A valine on a loop of the target, Protein yippee-like from flowering plants (Mesangiospermae), lies at the heart of the site considered here. The binder is a nanobody, and residues are numbered sequentially along each chain.

Target sequence: MGRLYIETVQNSGGEGGEGRVRKIFKCKWCKVEFASYYDILSKDFQGRFGRAYLFRNVVNISLGPSEERLLVSGWHTVCDIYCTSCQQILGWKYEKAYEESQKYKEGMYILEKERMLKEGW

Starting nanobody: EVQLQASGGGLVQAGGSLRLSCAASGRTFSLNVMAWFRQAPGKEREFVTAISLKNGRASYTDSVKGRFTISRDNAKNTVYLEMNSLKPEDTAVYYCATARPNWPGSVSDPSTFDYWGQGTQVTVSS

A model of the two together, with the target as the first chain:
């Protein structure tokens, strides 16, 4: 069995960002890095255990099985996402949105706020 | 604003059936889903079922699959919950709920819903 590969989060989040303070979300339990603050697309999401953020890019996660799920915004295909190091469930990844107004989420990730720690602010 | 009116509860013997209704009024054209929750005495409000108002596909909690059927009548802005093979464990106040159209939360989480009906009591005697 090879060693588990843990990535370091890059401090870029779309346009610009060179020279910005490094602001990182990490696993609450094992502290591996998941995402940059600058990759947040929206803070107006709700998960199973409270507030959640939508991210364009996330590392150090593994995907569960693809499932159709009814959200209050309509039907979607999603995968639950898990920390690759400690296997804690973190949120989900949107694979498909059935409503046109929701398609901006496809390929993006939800991380639940209560499952993360902030570093750098 | 949206107002919800739930009705159709009552007392029934185990094995019996009831049909609940939830009529929506106000700004209803933008709603995406309607859901039913229930709350037994001393317990938290729990998810029962939800239906997409756009395509009619429904989701059910495991304990009611095969016994309960949710349906919609978009012309009347009403959803129905047909409850068959009722058990004493189904005794609860049943609430219908809906949410603003672009809210991203799961239908199984009551905190994601903006609008609630007043509830209707269902009592199943043995």
């Amino acid at each position: 069995m090879g060693r588990l590969y843990i990535e370091t989060v890059q401090n870029s989040g779309g346009e610009g960002g060179e020279g910005r303070v490094r602001k990182i979300f990490k696993c609450k339990w094992c502290k591996v890095e998941f995402a940059s603050y600058y990759d947040i697309l929206s803070k107006d999401f709700q998960g199973r255990f409270g507030r959640a953020y939508l991210f364009r890019n996330v590392v150090n996660i593994s995907l569960g099985p693809s499932e159709e799920r009814l959200l209050v915004s309509g039907w979607h295909t999603v995968c639950d996402i898990y920390c690759t190091s400690c296997q804690q469930i973190l949120g989900w990844k949107y694979e498909k949105a059935y409503e046109e107004s929701q398609k901006y989420k496809e390929g993006m990730y939800i991380l639940e706020k209560e499952r993360m720690l902030k570093e750098g602010w | 604003e949206v107002q919800l009116q739930a009705s159709g509860g009552g007392l029934v013997q185990a094995g019996g059936s009831l049909r609940l209704s939830c009529a929506a009024s106000g700004r209803t054209f933008s709603l995406n889903v309607m859901a039913w929750f229930r709350q037994a005495p001393g317990k938290e409000r729990e998810f029962v079922t939800a239906i997409s108002l756009k395509n009619g596909r429904a989701s059910y909690t495991d304990s009611v699959k095969g016994r309960f059927t949710i349906s919609r009548d978009n012309a009347k802005n009403t959803v129905y919950l047909e409850m068959n093979s009722l058990k004493p464990e189904d005794t609860a106040v049943y609430y219908c709920a809906t949410a603003r159209p672009n809210w991203p939360g799961s239908v199984s989480d009551p905190s994601t819903f903006d609008y609630w009906g007043q509830g209707t009591q269902v009592t199943v005697s043995s």

All structures and changes in binding here come from computation, not measurement.

That valine is V72, and at the start the binder surrounds it with V33 from CDR1 and A99, W103, V107 and F113 from CDR3, while binder G105 hydrogen-bonds to its backbone. In CDR2, R57 forms a salt bridge with target E68 and, like S59, rests against target W75. Each step modifies the best design so far, called the parent sequence, and only improvements are carried forward.

The first step is I51V, in CDR2. The complex is predicted to hold about as tightly as with the parent sequence. Isoleucine and valine both merely graze target L70, so the missing methyl group probably has little to do at the interface. I51 stays.

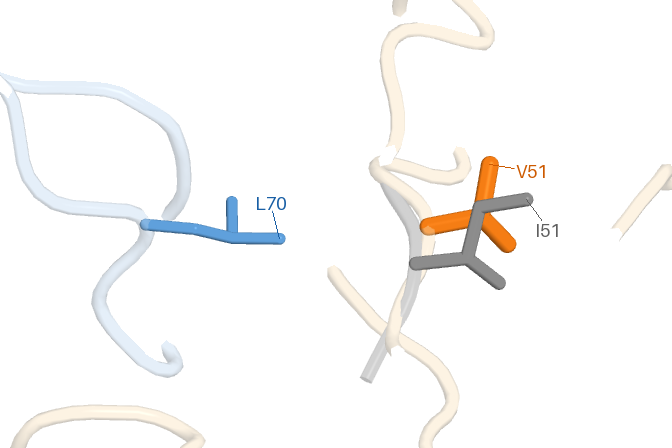
I51V beside target L70, with the old side chain in gray, the new one in orange and the target in blue. Each close-up shows one of several predicted models, with close polar atoms joined by dashes; only those that persist from model to model count as bonds in the text.

Next, V33F, W103Y and P104Y come together, and predicted binding is worse than for the parent sequence. Beforehand, V33 touches target V72, W103 touches target Q46 and V72, and P104 meets target F45. The variant cannot be placed reliably, so crowding by the new rings is only a guess, and no single substitution can be blamed.

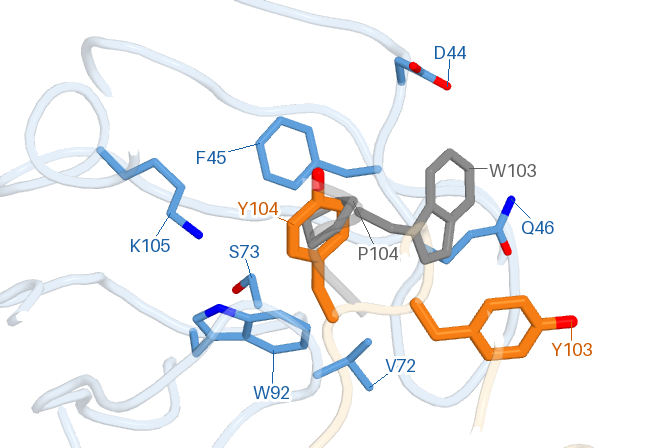
P104Y and W103Y among target residues including F45, Q46, V72 and W92.

Taken as a pair, N32Y and W103S are expected to bind the target more tightly than the parent sequence does. Where asparagine only brushes target V72 and S73, the CDR1 tyrosine lies against target S73 and E99 and hydrogen-bonds to S101. Serine gives up the tryptophan's packing and its backbone bond to target S73. The tyrosine's reach plausibly outweighs that loss, although the effects are not separated. Both substitutions are kept.

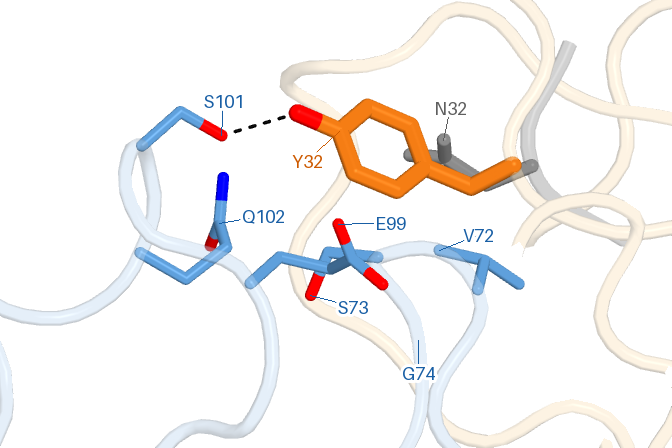
N32Y near target S73, E99, S101 and Q102.

For the variant with K54H and A58Y, both in CDR2, the modelled interface binds far worse. In the parent sequence, K54 lies against target E99, a natural partner for lysine, and A58 hardly reaches target W75. No dependable structure emerges for the variant, leaving the cause open, and the pair is dropped.

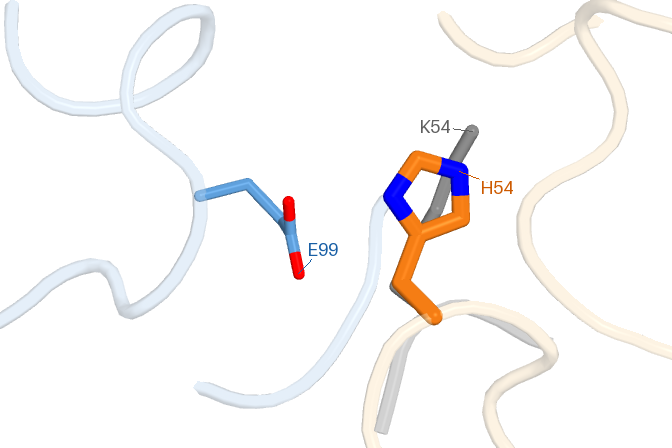
K54H beside target E99, with the variant laid onto the earlier design's pose.

The P104V variant is built from the parent sequence, and it is predicted to be the stronger binder. Proline contacts target F45, whereas valine also reaches Q46, W92 and I110 and makes a backbone hydrogen bond with Q46. Nearby, binder N102 gains hydrogen bonds to the backbone of target D44 and Q46, and binder D109 pairs with target R48. Replacing proline frees a backbone NH and relaxes the chain, which may let CDR3 settle against this surface. V104 is carried forward.

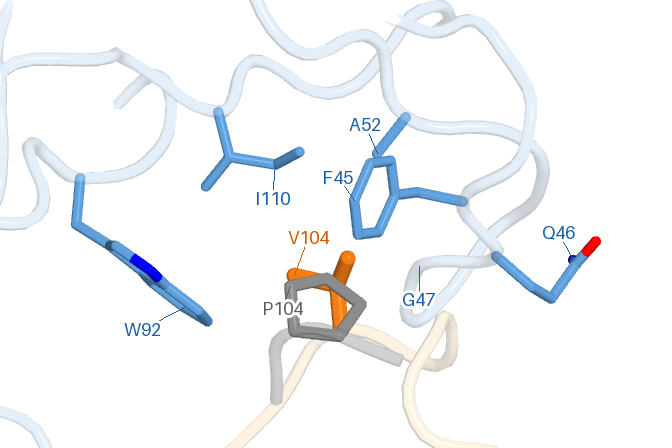
P104V among target F45, Q46, W92 and I110, with the old binder laid onto the new pose.

With S106P, also in CDR3, the computed complex is tighter than that of the parent sequence. Serine's contact with target R69 disappears, proline only skims target L70, L71 and V72, and binder V104 loses target I110. The contacts do not explain the gain, though proline might stiffen the loop in a useful shape. P106 is kept.

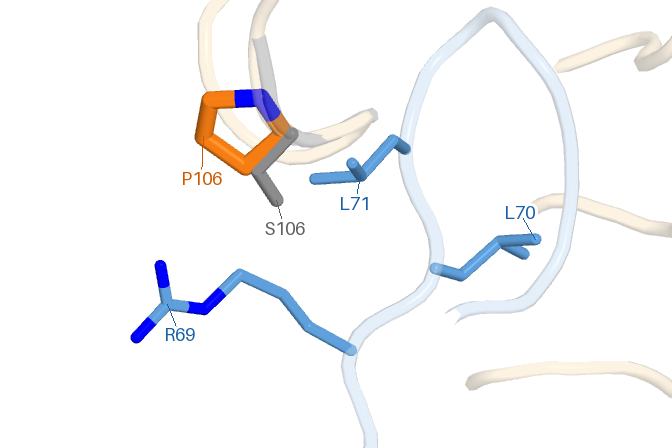
S106P alongside target R69, L70 and L71.

Set against the parent sequence, V33T with D109E and D114N comes out about equivalent in predicted binding. Threonine still touches target V72, trading contact with target L70 for a hydrogen bond to the V72 backbone. Glutamate preserves the salt bridge to target R48, and binder position 114 makes no lasting contact either way. These look like even exchanges, and none is adopted here.

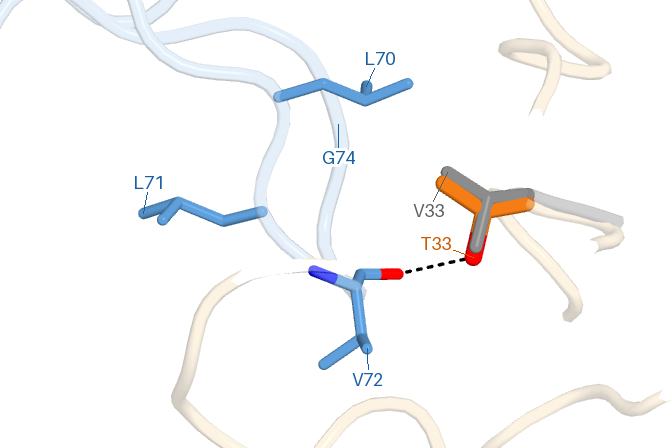
V33T near target L70, L71, V72 and G74.

Taken alone, K54L is expected to give weaker binding than the parent sequence. Leucine still lies against target E99 but offers that acidic residue no positive charge, and binder Y32 loses its packing against target E99 and Q102. Either effect could contribute. K54 stays.

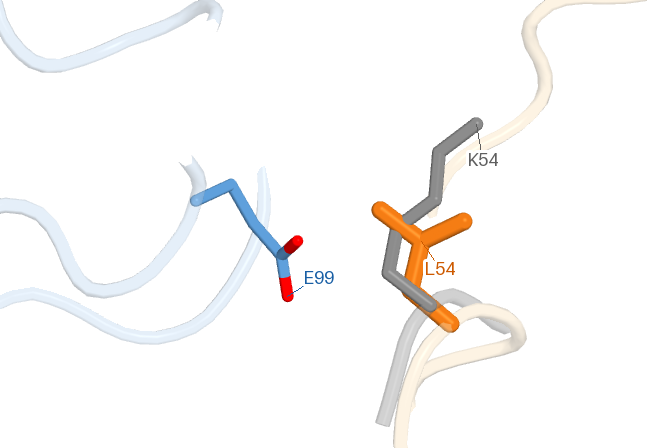
K54L beside target E99.

For the V107T variant, the interface is predicted to bind worse. Threonine has nearly valine's shape, keeps this CDR3 position against target L70, L71 and V72, and even adds a hydrogen bond to the L70 backbone. That bond probably fails to repay the cost of moving a hydroxyl from water into hydrophobic surroundings. V107 is retained.

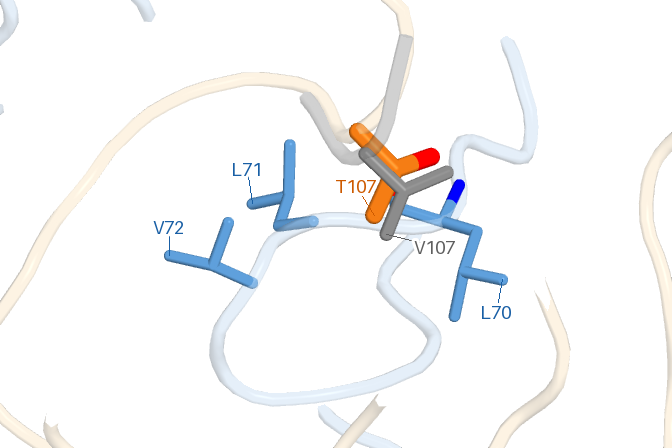
V107T against target L70, L71 and V72.

Building R57M and R100H into the parent sequence gives a far weaker predicted binder. Methionine keeps the packing and backbone hydrogen bond with target W75 and adds contact with target Y98, but cannot form the salt bridge to E68. Binder position 100 loses only a glancing contact with target Q46. The salt bridge is the likelier cause, though this step does not isolate it. Neither substitution is kept.

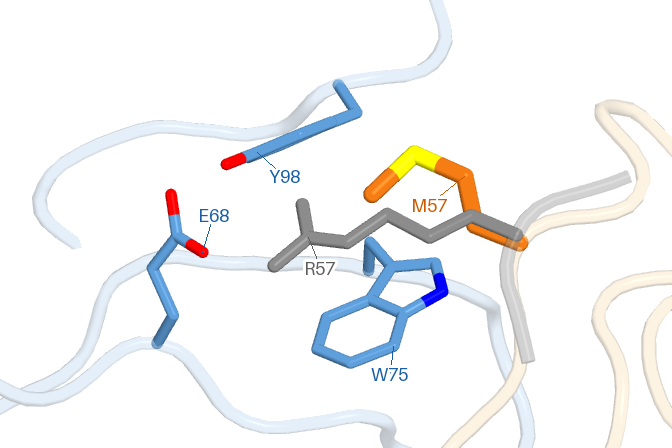
R57M among target E68, W75 and Y98.

The complex with the G105E variant is modelled as less tight than with the parent sequence. Glycine's backbone bond to target V72 is lost. Glutamate instead meets target G47 and R48, hydrogen-bonding to the R48 backbone, and brings its negative charge close to target E112. The lost bond and the repulsion seem to outweigh the new contacts, including those made elsewhere in CDR3. G105 stays.

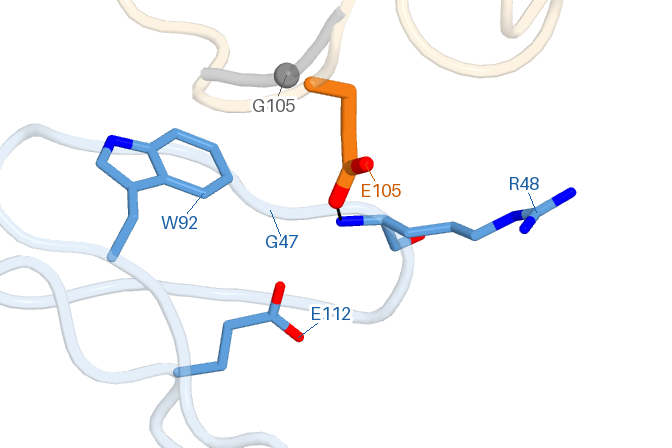
G105E near target G47, R48, W92 and E112.

Compared with the parent sequence, S52K in CDR2 comes out worse in the prediction. Serine scarcely touches target W75 and E99, while lysine forms a salt bridge with E99 and hydrogen-bonds to the backbone of target S73. However, binder Y32 loses its packing against target E99 and Q102 and its bond to S101. Lysine apparently competes for a surface already well used, and is set aside.

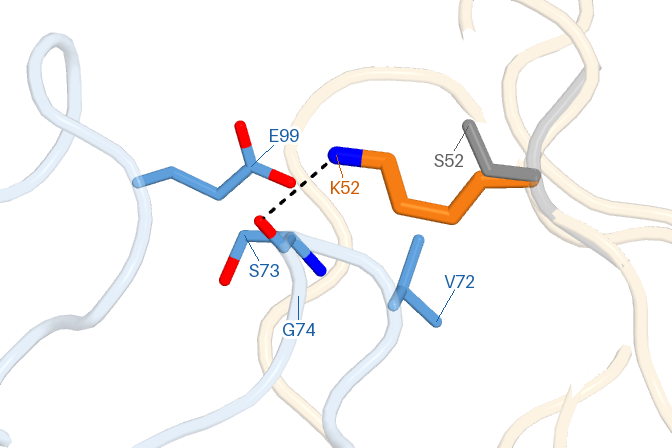
S52K near target S73 and E99, with the old binder laid onto the new pose.

Taken together, Y32S, R57M and S111Y are expected to weaken binding relative to the parent sequence. S32 bonds to the backbone of target V72 but abandons the tyrosine's contacts, and M57 again lacks the bridge to target E68. Y111 gains packing against target R48, while binder V33, K54 and V107 each lose some contact. With so much shifting, the cause cannot be assigned, and the set is dropped.

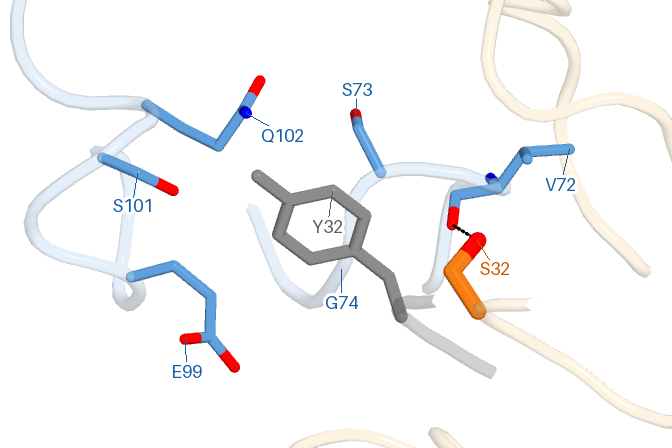
Y32S near target V72, S73, E99, S101 and Q102.

For the R57H variant, the computed interface binds far worse. Histidine preserves both the packing and the backbone hydrogen bond with target W75, but it is shorter than arginine and mostly uncharged, and the salt bridge to target E68 disappears. Because this substitution comes alone, it strongly suggests that the charge pair matters, consistent with both methionine variants. R57 stays.

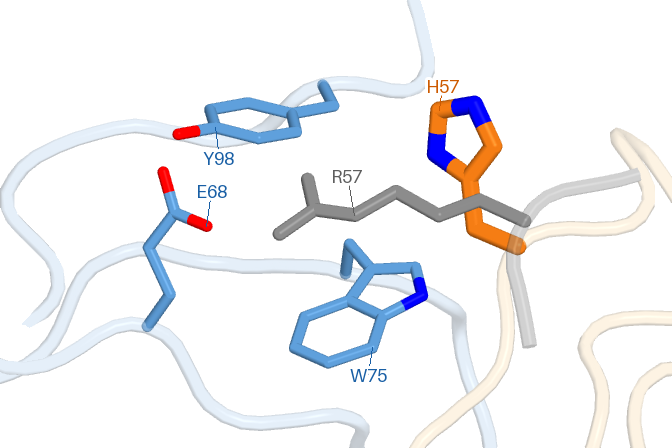
R57H among target E68, W75 and Y98.

A variant with Y32L, S111G and F113Y is built from the parent sequence and is predicted to be the weaker binder. Leucine still touches target S73 and Q102 but loses E99 and the hydrogen bonds to S101 and Q102. G111 gives up a faint contact with target R48, and Y113 meets target V72 as phenylalanine does. The missing hydrogen bonds are a plausible, unproven cause. None of these is kept.

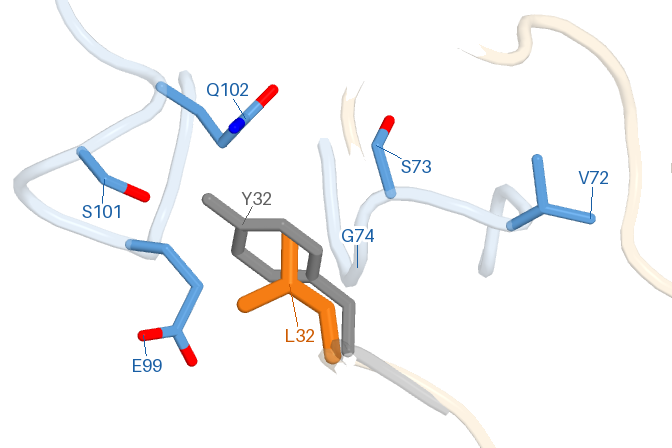
Y32L near target S73, E99, S101 and Q102.

With V33H and V107I, the predicted complex is far less tight than that of the parent sequence. Histidine bonds to the backbone of target V72 but loses L70, isoleucine loses target L71, and binder Y32 loses contacts with target E99 and Q102. Larger side chains may crowd target V72, though their shares of the damage are unknown. Both are discarded.

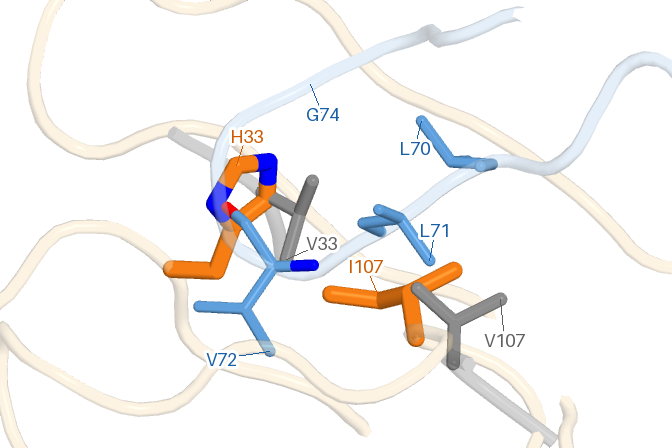
V107I and V33H around target L70, L71, V72 and G74.

Against the parent sequence, the combination of V33T, N55D and T112V comes out better in predicted binding. T33 again exchanges contact with target L70 for a bond to the V72 backbone. In CDR3, V112 leans on target R48, whereas threonine only grazes V72. In CDR2, D55 replaces a barely engaged asparagine and puts a negative charge near target E99, which would ordinarily be unfavorable. The contacts explain the gain only partly, and no substitution can claim it alone. All three are kept.

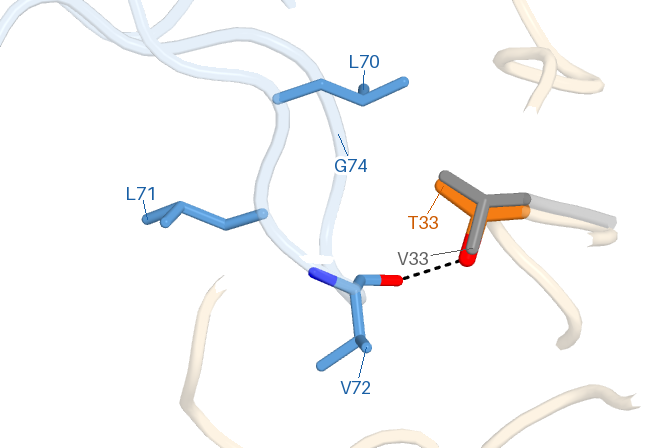
V33T beside target L70, L71, V72 and G74.

This design is the best overall. It carries N32Y, V33T, N55D, W103S, P104V, S106P and T112V, and is predicted to bind far better than the starting nanobody, with a confidently modelled interface.

Final nanobody: EVQLQASGGGLVQAGGSLRLSCAASGRTFSLYTMAWFRQAPGKEREFVTAISLKDGRASYTDSVKGRFTISRDNAKNTVYLEMNSLKPEDTAVYYCATARPNSVGPVSDPSVFDYWGQGTQVTVSS

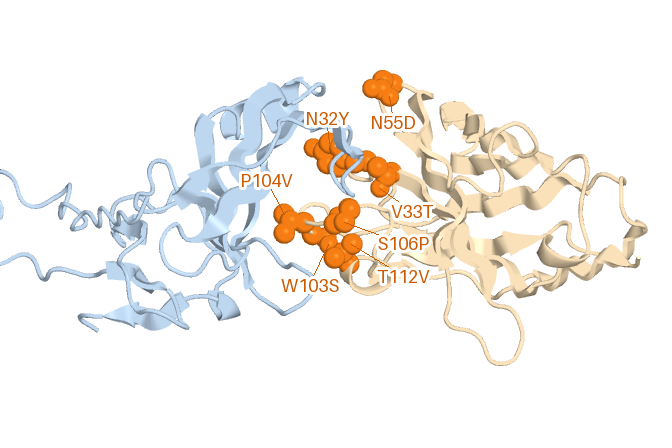
The whole final complex, with the target in pale blue, the binder in pale orange and side chains that differ from the start as orange spheres.

The predictions favor a binder that fits closely around target L70, L71 and V72. That means a hydrophobic valine at binder position 107, glycine at 105 for backbone pairing, and a compact valine or threonine at 33, with A99 and F113 completing the packing. Around this core, they favor arginine at 57 for target E68 and W75, lysine at 54 beside target E99, and tyrosine at 32 to reach target S101 and Q102. In CDR3, valine at 104 suits target F45 and Q46, proline is preferred at 106, and either acidic residue at 109 pairs with target R48.

The same predictions argue against removing the positive charge at binder position 57 or 54, making 107 polar, or placing glutamate at 105 or lysine at 52. Less certainly, they disfavor a bulky ring at 33. On this target, a new hydrogen bond or salt bridge tends not to pay when it displaces contacts that are already working.